# Tuning an antibody Fv against a NIPSNAP family protein

An arginine on one of the target's helices stands out at this site, because both chains of the starting antibody converge on it. The target is a NIPSNAP family protein from an Alphaproteobacteria bacterium. All structures and binding effects here come from a model's predictions, and none is measured.

Target sequence: MLYELRTYNAAPGKIDALNARFRDHTCDLFAKHGIGVAGFWINRADPNQLIYICTFQDAAQMESAWATFRDDPDWQKAKGESERDGPLVSSIESVVMDPTDYSTMA

Starting Fv: VH: EVQLVESGGGLVKPGGSLKLSCTASGFTFSKYIMSWVRQTPEKRLEWVAFIFPDGDLIYYPDTVKGRFTISRDNAENTLYLQMSSLKSEDTAIYYCARIGSGTPDYWGLGTTLTVSS VL: DIQMTQSPSSLSASLGGRVTITCKASQDIVGELAWYQHKPGKGPRLLIHYASRLQPGIPSRFSGSGSGRDYSFSISNLEPEDVATYYCLQDLNGFSFGAGTKLELK

Predicted complex (target, then binder):
């Protein structure tokens, strides 16, 4: 099992729109493309920061899952519609992680 | 075979207008996001506009917003770029591009716009 | 906007040799990077998308790699038709191109 920590810094004033896109579109598209999710969080110290953890079988499945997700016309439309007035996300950080043997999610 | 053929380039004075066309063949034009990308005399590539398949979502960089209008005619497989209030900085080769897998996957040969006194 | 720093601006190499070109993004672009070949009088040609995926019909002597902000493109077994200018492109938010690398043969 492979994990990816993704940290999104929303563009100014865009955190509610970003959350709406995840709620209304992105979560279903993740499921469609085999991108598992352990959870979504808002950083309590910086409410503009959305943090989530994806789950994958291995590195090959992770690469394929993101590739098919980014090519999906439904995702392209959802992203385009939500970003009519500019990007929702200023920056993204990604850390790919292996579980430890004491992790309850392993 | 995917083909994109640009036309309508020429010499224009500052403040002038020009409309570019791009005729597409070899694919289902109405299914693809289309774009204009330009190459400056300094050989820099800059995106100019995107238009979604049904024409309802359109994007421009700030450098051309309000001056350029992208449009498409899906019945005629043709992409357009109406340019107005032209500046010397708009001098470039303009490429029509199809967006596949999130990136320009096929480009035309380009048509040249020169903005000069 | 995401800035792309491409290096080197030019290079010269021998037939049958290997070259490597790099692009650095101003922020994490999570693999959203493409490589183009451009010859005078022609349109740019997509070689690689999503950092490492070869376009259909592109020879395997072209390769790409990288993650985060740092990406590399390599050509092995250089041939005369590889004389061109090469560009990287980030396609995460809008399009930002690198400044290009002019490749010449000795």
């Amino acid at each position: 099992m492979l994990y990816e920590l993704r940290t999104y810094n929303a563009a100014p004033g865009k955190i509610d729109a970003l959350n709406a896109r995840f709620r209304d579109h992105t979560c279903d598209l993740f499921a469609k493309h085999g991108i598992g999710v352990a959870g979504f969080w808002i950083n309590r110290a910086d409410p503009n920061q959305l943090i989530y953890i994806c789950t994958f079988q291995d590195a090959a499945q992770m690469e394929s899952a993101w590739a098919t997700f980014r090519d999906d016309p439904d995702w392209q439309k959802a992203k385009g519609e939500s970003e009519r007035d500019g990007p929702l996300v200023s920056s993204i950080e990604s850390v790919v992680m292996d579980p430890t043997d004491y992790s309850t999610m392993a | 075979e995917v083909q994109l053929v640009e036309s309508g380039g020429g010499l224009v004075k500052p403040g002038g207008s020009l409309k570019l066309s791009c005729t597409a063949s070899g694919f289902t034009f109405s299914k693809y996001i289309m774009s204009w990308v330009r190459q400056t005399p300094e050989k820099r590539l800059e995106w100019v506009a995107f238009i979604f398949p049904d024409g309802d979502l359109i994007y421009y960089p700030d450098t051309v917003k309000g001056r350029f209008t992208i449009s498409r005619d899906n019945a005629e497989n043709t992409l357009y770029l109406q340019m107005s209030s032209l500046k010397s900085e708009d001098t470039a080769i303009y490429y029509c591009a199809r967006i596949g897998s999130g990136t320009p996957d096929y480009w035309g040969l380009g048509t040249t716009l020169t903005v000069s006194s | 906007d995401i800035q792309m720093t491409q290096s080197p601006s030019s290079l010269s190499a021998s037939l049958g040799g290997r070259v490597t070109i790099t692009c650095k993004a101003s922020q994490d672009i999570v693999g959203e990077l493409a490589w183009y070949q451009h010859k005078p009088g022609k349109g740019p040609r997509l070689l690689i998308h999503y950092a490492s995926r070869l376009q259909p019909g592109i020879p395997s002597r072209f390769s790409g790699s990288g993650s985060g902000r740092d990406y590399s493109f390599s050509i092995s077994n250089l041939e005369p038709e590889d004389v061109a200018t090469y560009y990287c492109l980030q396609d995460l938010n809008g399009f930002s191109f690198g400044a290009g690398t002019k490749l010449e043969l000795k």

Numbering is sequential along each chain. The arginine is target Arg70, held by light-chain Glu32 and Asp91 and by the backbone of heavy-chain Ser101. CDR-H2 covers the target's helical stretch from Gln76 to Glu81, while CDR-L1 lies along its strand from Ser90 to Ser94. Each trial is compared with the baseline, the best design up to that point.

## Trial 1: Heavy-chain L57Q/S101K

Heavy-chain Leu57, in CDR-H2, rests against target Lys77, Gly80, Glu81 and Arg84. Heavy-chain Ser101, in CDR-H3, hydrogen-bonds to target Arg70 and Asp71. Together, L57Q/S101K is predicted to impair binding severely, and no reliable complex emerges. Glutamine may weaken a nonpolar contact, or lysine may be repelled by Arg70, but the pair cannot be separated.

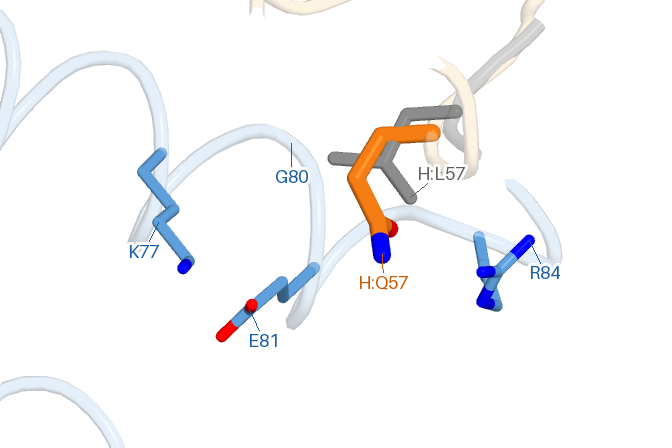
Heavy-chain L57Q near target Lys77, Gly80, Glu81 and Arg84, with the old side chain gray, the new one orange and target residues blue. Only one of the repeated predictions is pictured each time, with dashes for its possible hydrogen bonds; the description keeps to bonds found in a majority of the models.

## Trial 2: Light-chain N93Q

Light-chain Asn93, in CDR-L3, leans on Pro87 in a target loop. N93Q comes out ahead in the prediction and joins the baseline. Gln93 hydrogen-bonds to the backbone of target Val89, while light-chain Leu92 loses its backbone bond to target Lys79. The extra methylene probably lets the amide reach a new partner.

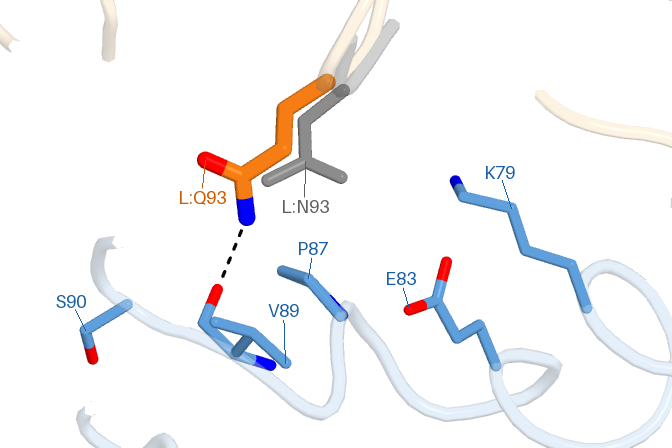
Light-chain N93Q with target Lys79, Glu83, Pro87, Val89 and Ser90.

## Trial 3: Heavy-chain S101H

Heavy-chain Ser101 bonds to target Arg70 through its backbone and also to Asp71. S101H is predicted to improve binding and is carried forward. Histidine preserves both hydrogen bonds and also presses against Asp71. Its ring likely adds contact area while remaining a suitable polar partner for the carboxylate.

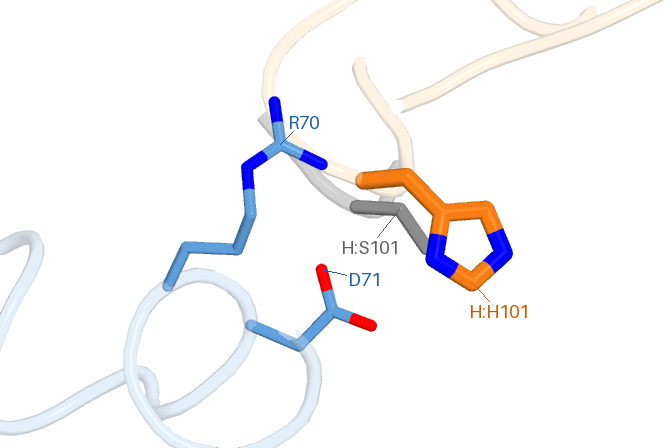
Heavy-chain S101H beside target Arg70 and Asp71.

## Trial 4: Heavy-chain L57P

Heavy-chain Leu57 lies over target Gly80, among Lys77, Glu81 and Arg84. The calculation strongly disfavors L57P. Proline makes no lasting contact, heavy-chain Asp56 loses its backbone bond to target Arg84, and light-chain Tyr50 leaves target Glu63 and Trp66. Proline's short reach and constrained backbone may shift the whole binding arrangement.

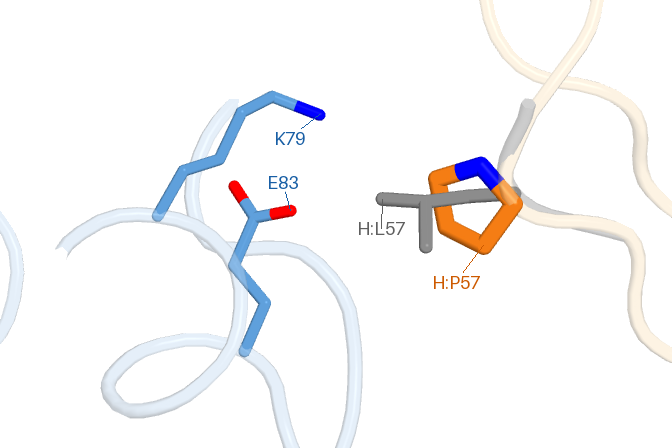
Heavy-chain L57P near target Lys79 and Glu83, with the old binder superimposed on the new pose.

## Trial 5: Light-chain L92K

Light-chain Leu92, in CDR-L3, only grazes target Lys79 and Ile92 in this baseline. With L92K, the Fv is much less likely to bind, by the model, and its placement becomes uncertain. Such light contacts hardly explain the loss, though a positive charge near Lys79 could be unwelcome.

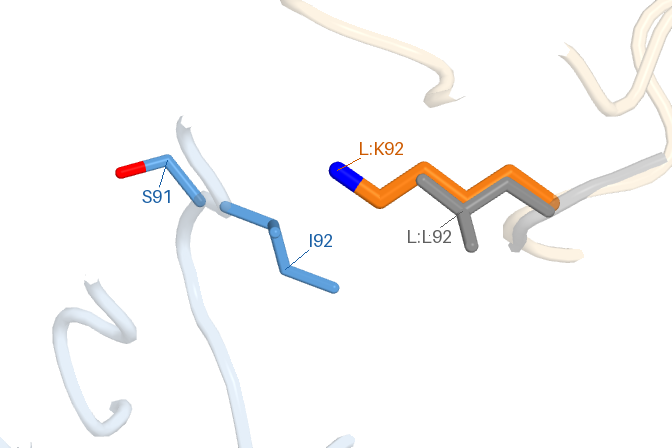
Light-chain L92K near target Ser91 and Ile92, with the variant overlaid on the earlier design's pose.

## Trial 6: Heavy-chain L57N and light-chain D91S

Heavy-chain Leu57 covers the target helix around Gly80, and light-chain Asp91 forms a salt bridge with target Arg70. L57N/D91S comes out far behind in the prediction, with no dependable pose. One change removes a hydrophobic side chain and the other a complementary charge, so either could be responsible.

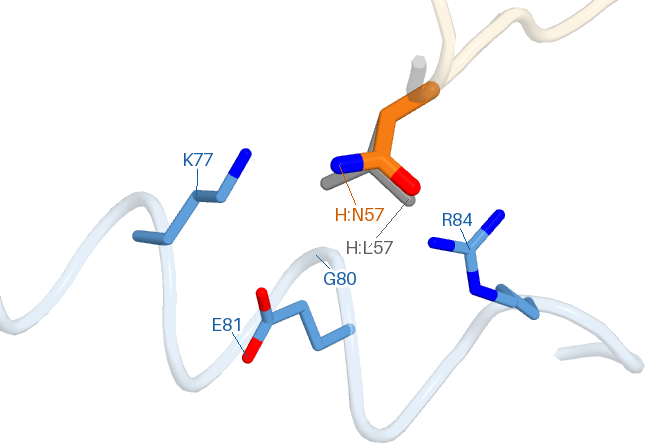
Heavy-chain L57N overlaid on the earlier design's pose, with target Lys77, Gly80, Glu81 and Arg84.

## Trial 7: Heavy-chain F52M/G102N

Heavy-chain Phe52, in CDR-H2, sits against target Gln76 and Lys77, while Gly102, in CDR-H3, brushes target Arg70. F52M/G102N is predicted to be deleterious. Met52 only skims Gln76, and Asn102 gains nothing. Heavy-chain Asp56 and Leu57 also lose their holds on target Arg84 and Lys77, respectively. The flat ring may brace CDR-H2 better than flexible methionine, although asparagine could share the blame.

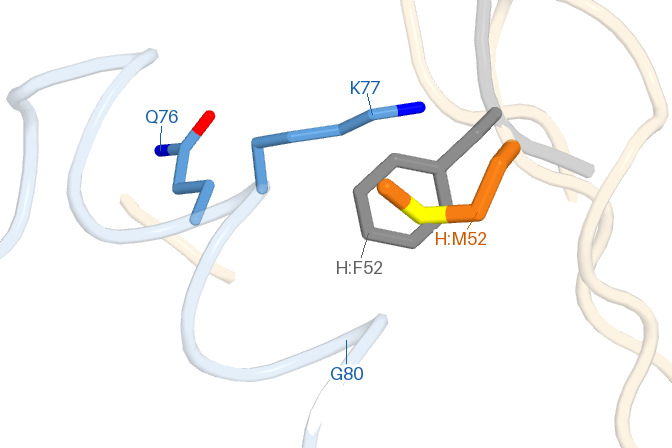
Heavy-chain F52M with target Gln76, Lys77 and Gly80.

## Trial 8: Heavy-chain D54E/G102A

Heavy-chain Asp54, in CDR-H2, forms a salt bridge with target Lys77, and heavy-chain Gly102 has only marginal contact with target Arg70. The calculation favors D54E/G102A, and both changes enter the baseline. Glu54 keeps the bridge, while Ala102 lightly meets target Arg70, Asp71 and Gln76. The longer acid may pair more comfortably, or the methyl may fill a small gap. Neither is tested alone.

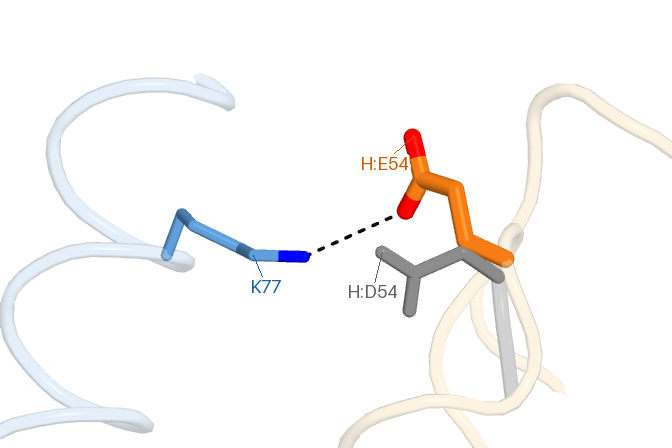
Heavy-chain D54E beside target Lys77.

## Trial 9: Light-chain E32S/L92E

Light-chain Glu32, in CDR-L1, lies against target Arg70 and forms a salt bridge with it. Light-chain Leu92 now contacts target Ile92 and again bonds to Lys79 through its backbone. E32S/L92E is predicted to be neutral, so the baseline stays. Ser32 hydrogen-bonds to Arg70, and Glu92 has only faint contact with Lys79 and Ile92. Serine may be an adequate partner, or the new acid may offset the lost one.

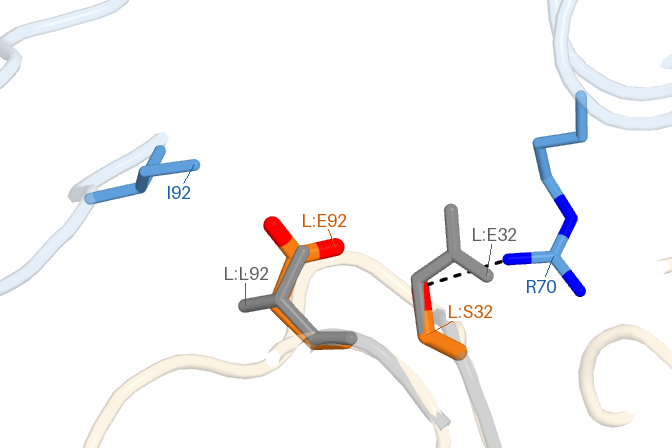
Light-chain L92E and E32S with target Arg70 and Ile92.

## Trial 10: Heavy-chain H101E/A102W

Heavy-chain His101 bonds to target Arg70 and Asp71, and neighboring Ala102 lightly meets both, along with Gln76. H101E/A102W is predicted to impair binding greatly. Glu101 makes backbone bonds to Arg70 and Asp71 but brings its negative charge close to the latter. Trp102 contacts target Gln76 and Lys79, heavy-chain Ile33 settles against Gln76, and light-chain Tyr50 loses target Ala67. Repulsion, excess bulk or both probably outweigh the added contacts.

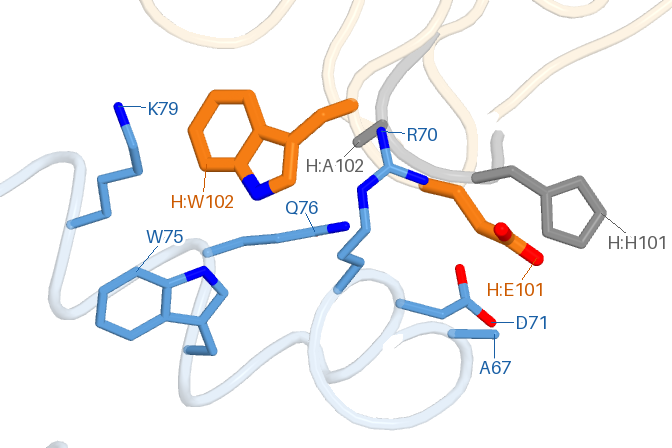
Heavy-chain H101E/A102W among target Ala67, Arg70, Asp71, Trp75, Gln76 and Lys79.

## Trial 11: Light-chain Y50F

Light-chain Tyr50, in CDR-L2, lies along target Glu63, Trp66, Ala67 and Arg70. Y50F comes out level in the prediction, and tyrosine is retained. Phenylalanine keeps all these contacts except Glu63, which suggests that the ring does the work and the hydroxyl adds little.

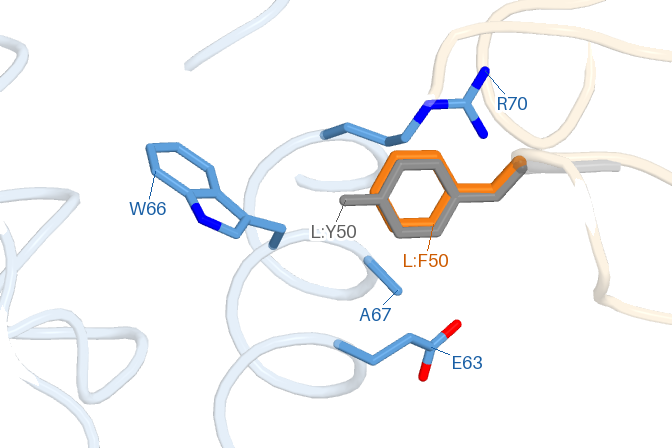
Light-chain Y50F against target Glu63, Trp66, Ala67 and Arg70.

## Trial 12: Heavy-chain I33R and light-chain G31R

Heavy-chain Ile33, in CDR-H1, just reaches target Gln76, while light-chain Gly31, in CDR-L1, has no consistent target contact. I33R/G31R is predicted to be beneficial, and both changes are kept. Heavy-chain Arg33 rests against Gln76, and light-chain Arg31 grazes target Glu63. Closer packing or attraction to the glutamate could account for the gain.

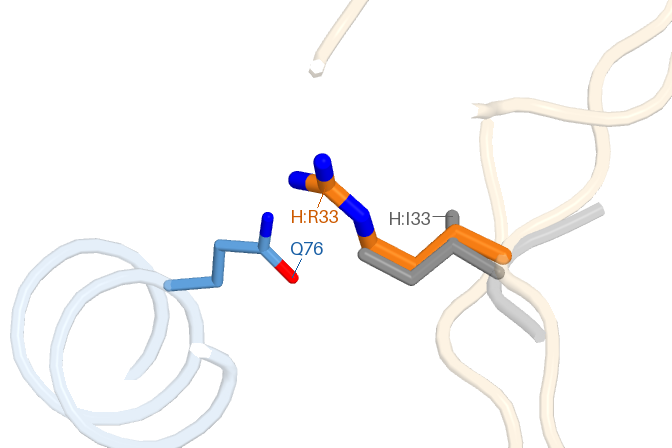
Heavy-chain I33R next to target Gln76.

## Trial 13: Heavy-chain R33I

Heavy-chain Arg33 contacts target Gln76, and R33I restores the original residue while leaving light-chain Arg31 in place. The Fv is about as likely to bind, by the model, so Arg33 stays. Isoleucine again only skims Gln76. This points to light-chain G31R as the main source of the previous gain, perhaps through electrostatic attraction, since its slight contact explains little.

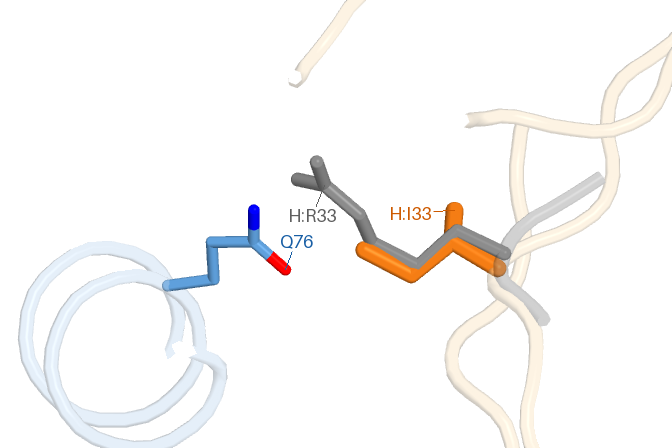
Heavy-chain R33I next to target Gln76.

## Trial 14: Heavy-chain L57R

Heavy-chain Leu57 still nestles among target Lys77, Gly80, Glu81 and Arg84. L57R is strongly disfavored by the calculation, which finds no convincing pose. Arginine might pair with Glu81, but it would also approach Lys77 and Arg84. Taken with the other substitutions here, this suggests a need for leucine's nonpolar shape, which can cover the glycine and the aliphatic stems of its charged neighbors.

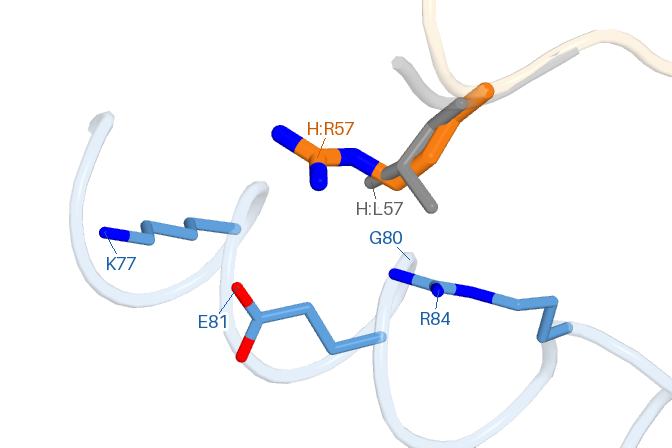
Heavy-chain L57R with target Lys77, Gly80, Glu81 and Arg84.

## Trial 15: Light-chain D28W/S52H

Light-chain Asp28, in CDR-L1, contacts target Ile92 and Glu93 and hydrogen-bonds to the Ser94 backbone. Light-chain Ser52, in CDR-L2, now only brushes target Glu63. D28W/S52H comes out behind in the prediction. Trp28 lies against Glu93 and Ser94 without the hydrogen bond, while His52 gains a bond to Glu63. Light-chain Arg53 loses target Ala67, and heavy-chain Ala102 closes on target Arg70. Losing the strand anchor may outweigh the gains, though neither change is isolated.

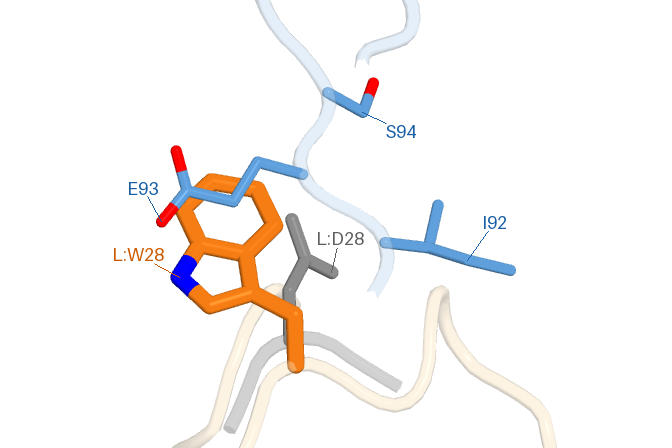
Light-chain D28W along target Ile92, Glu93 and Ser94.

## Trial 16: Heavy-chain R33T/D56L

Heavy-chain Arg33 rests on target Gln76. Heavy-chain Asp56, in CDR-H2, forms a salt bridge with target Lys77 and a backbone bond to Arg84. R33T/D56L is predicted to be highly deleterious, leaving no trustworthy pose. Because position 33 tolerates isoleucine, the lost acid is the likelier cause, although threonine is not tested alone.

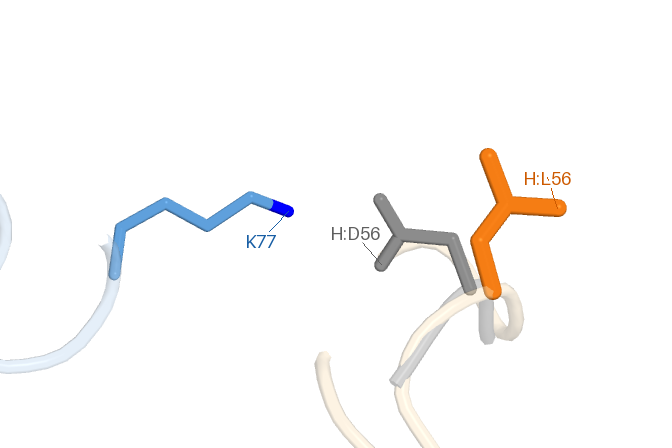
Heavy-chain D56L near target Lys77, with the variant overlaid on the earlier design's pose.

## What this target wants from a binder

The best design comes from trial 12, with heavy-chain I33R/D54E/S101H/G102A and light-chain G31R/N93Q. It is predicted to bind far better than the start, with a confidently modelled interface.

Final Fv: VH: EVQLVESGGGLVKPGGSLKLSCTASGFTFSKYRMSWVRQTPEKRLEWVAFIFPEGDLIYYPDTVKGRFTISRDNAENTLYLQMSSLKSEDTAIYYCARIGHATPDYWGLGTTLTVSS VL: DIQMTQSPSSLSASLGGRVTITCKASQDIVRELAWYQHKPGKGPRLLIHYASRLQPGIPSRFSGSGSGRDYSFSISNLEPEDVATYYCLQDLQGFSFGAGTKLELK

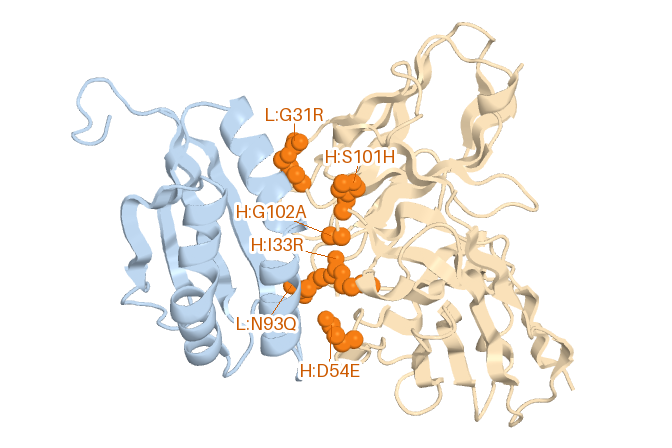
The final complex, with the target pale blue, the binder pale orange and side chains that differ from the start as orange spheres.

On the heavy chain, the predictions favor leucine at 57 over target Gly80, and histidine at 101 beside target Asp71. Paired changes also suggest keeping phenylalanine at 52, acids at 54 and 56 for target Lys77, and a small residue at 102. Position 33 accepts arginine or isoleucine.

On the light chain, they favor glutamine at 93 to reach the target Val89 backbone, and probably arginine at 31 near target Glu63. Either tyrosine or phenylalanine serves at 50. With less certainty, they support Asp28 on the target strand, and Asp91 plus a polar partner at 32 for target Arg70.

The clearest things to avoid, by the model, are proline or arginine at heavy-chain 57 and lysine at light-chain 92. Amides at heavy-chain 57, lysine or glutamate at 101 and tryptophan at 102 are also suspect, though each appears only in a paired change.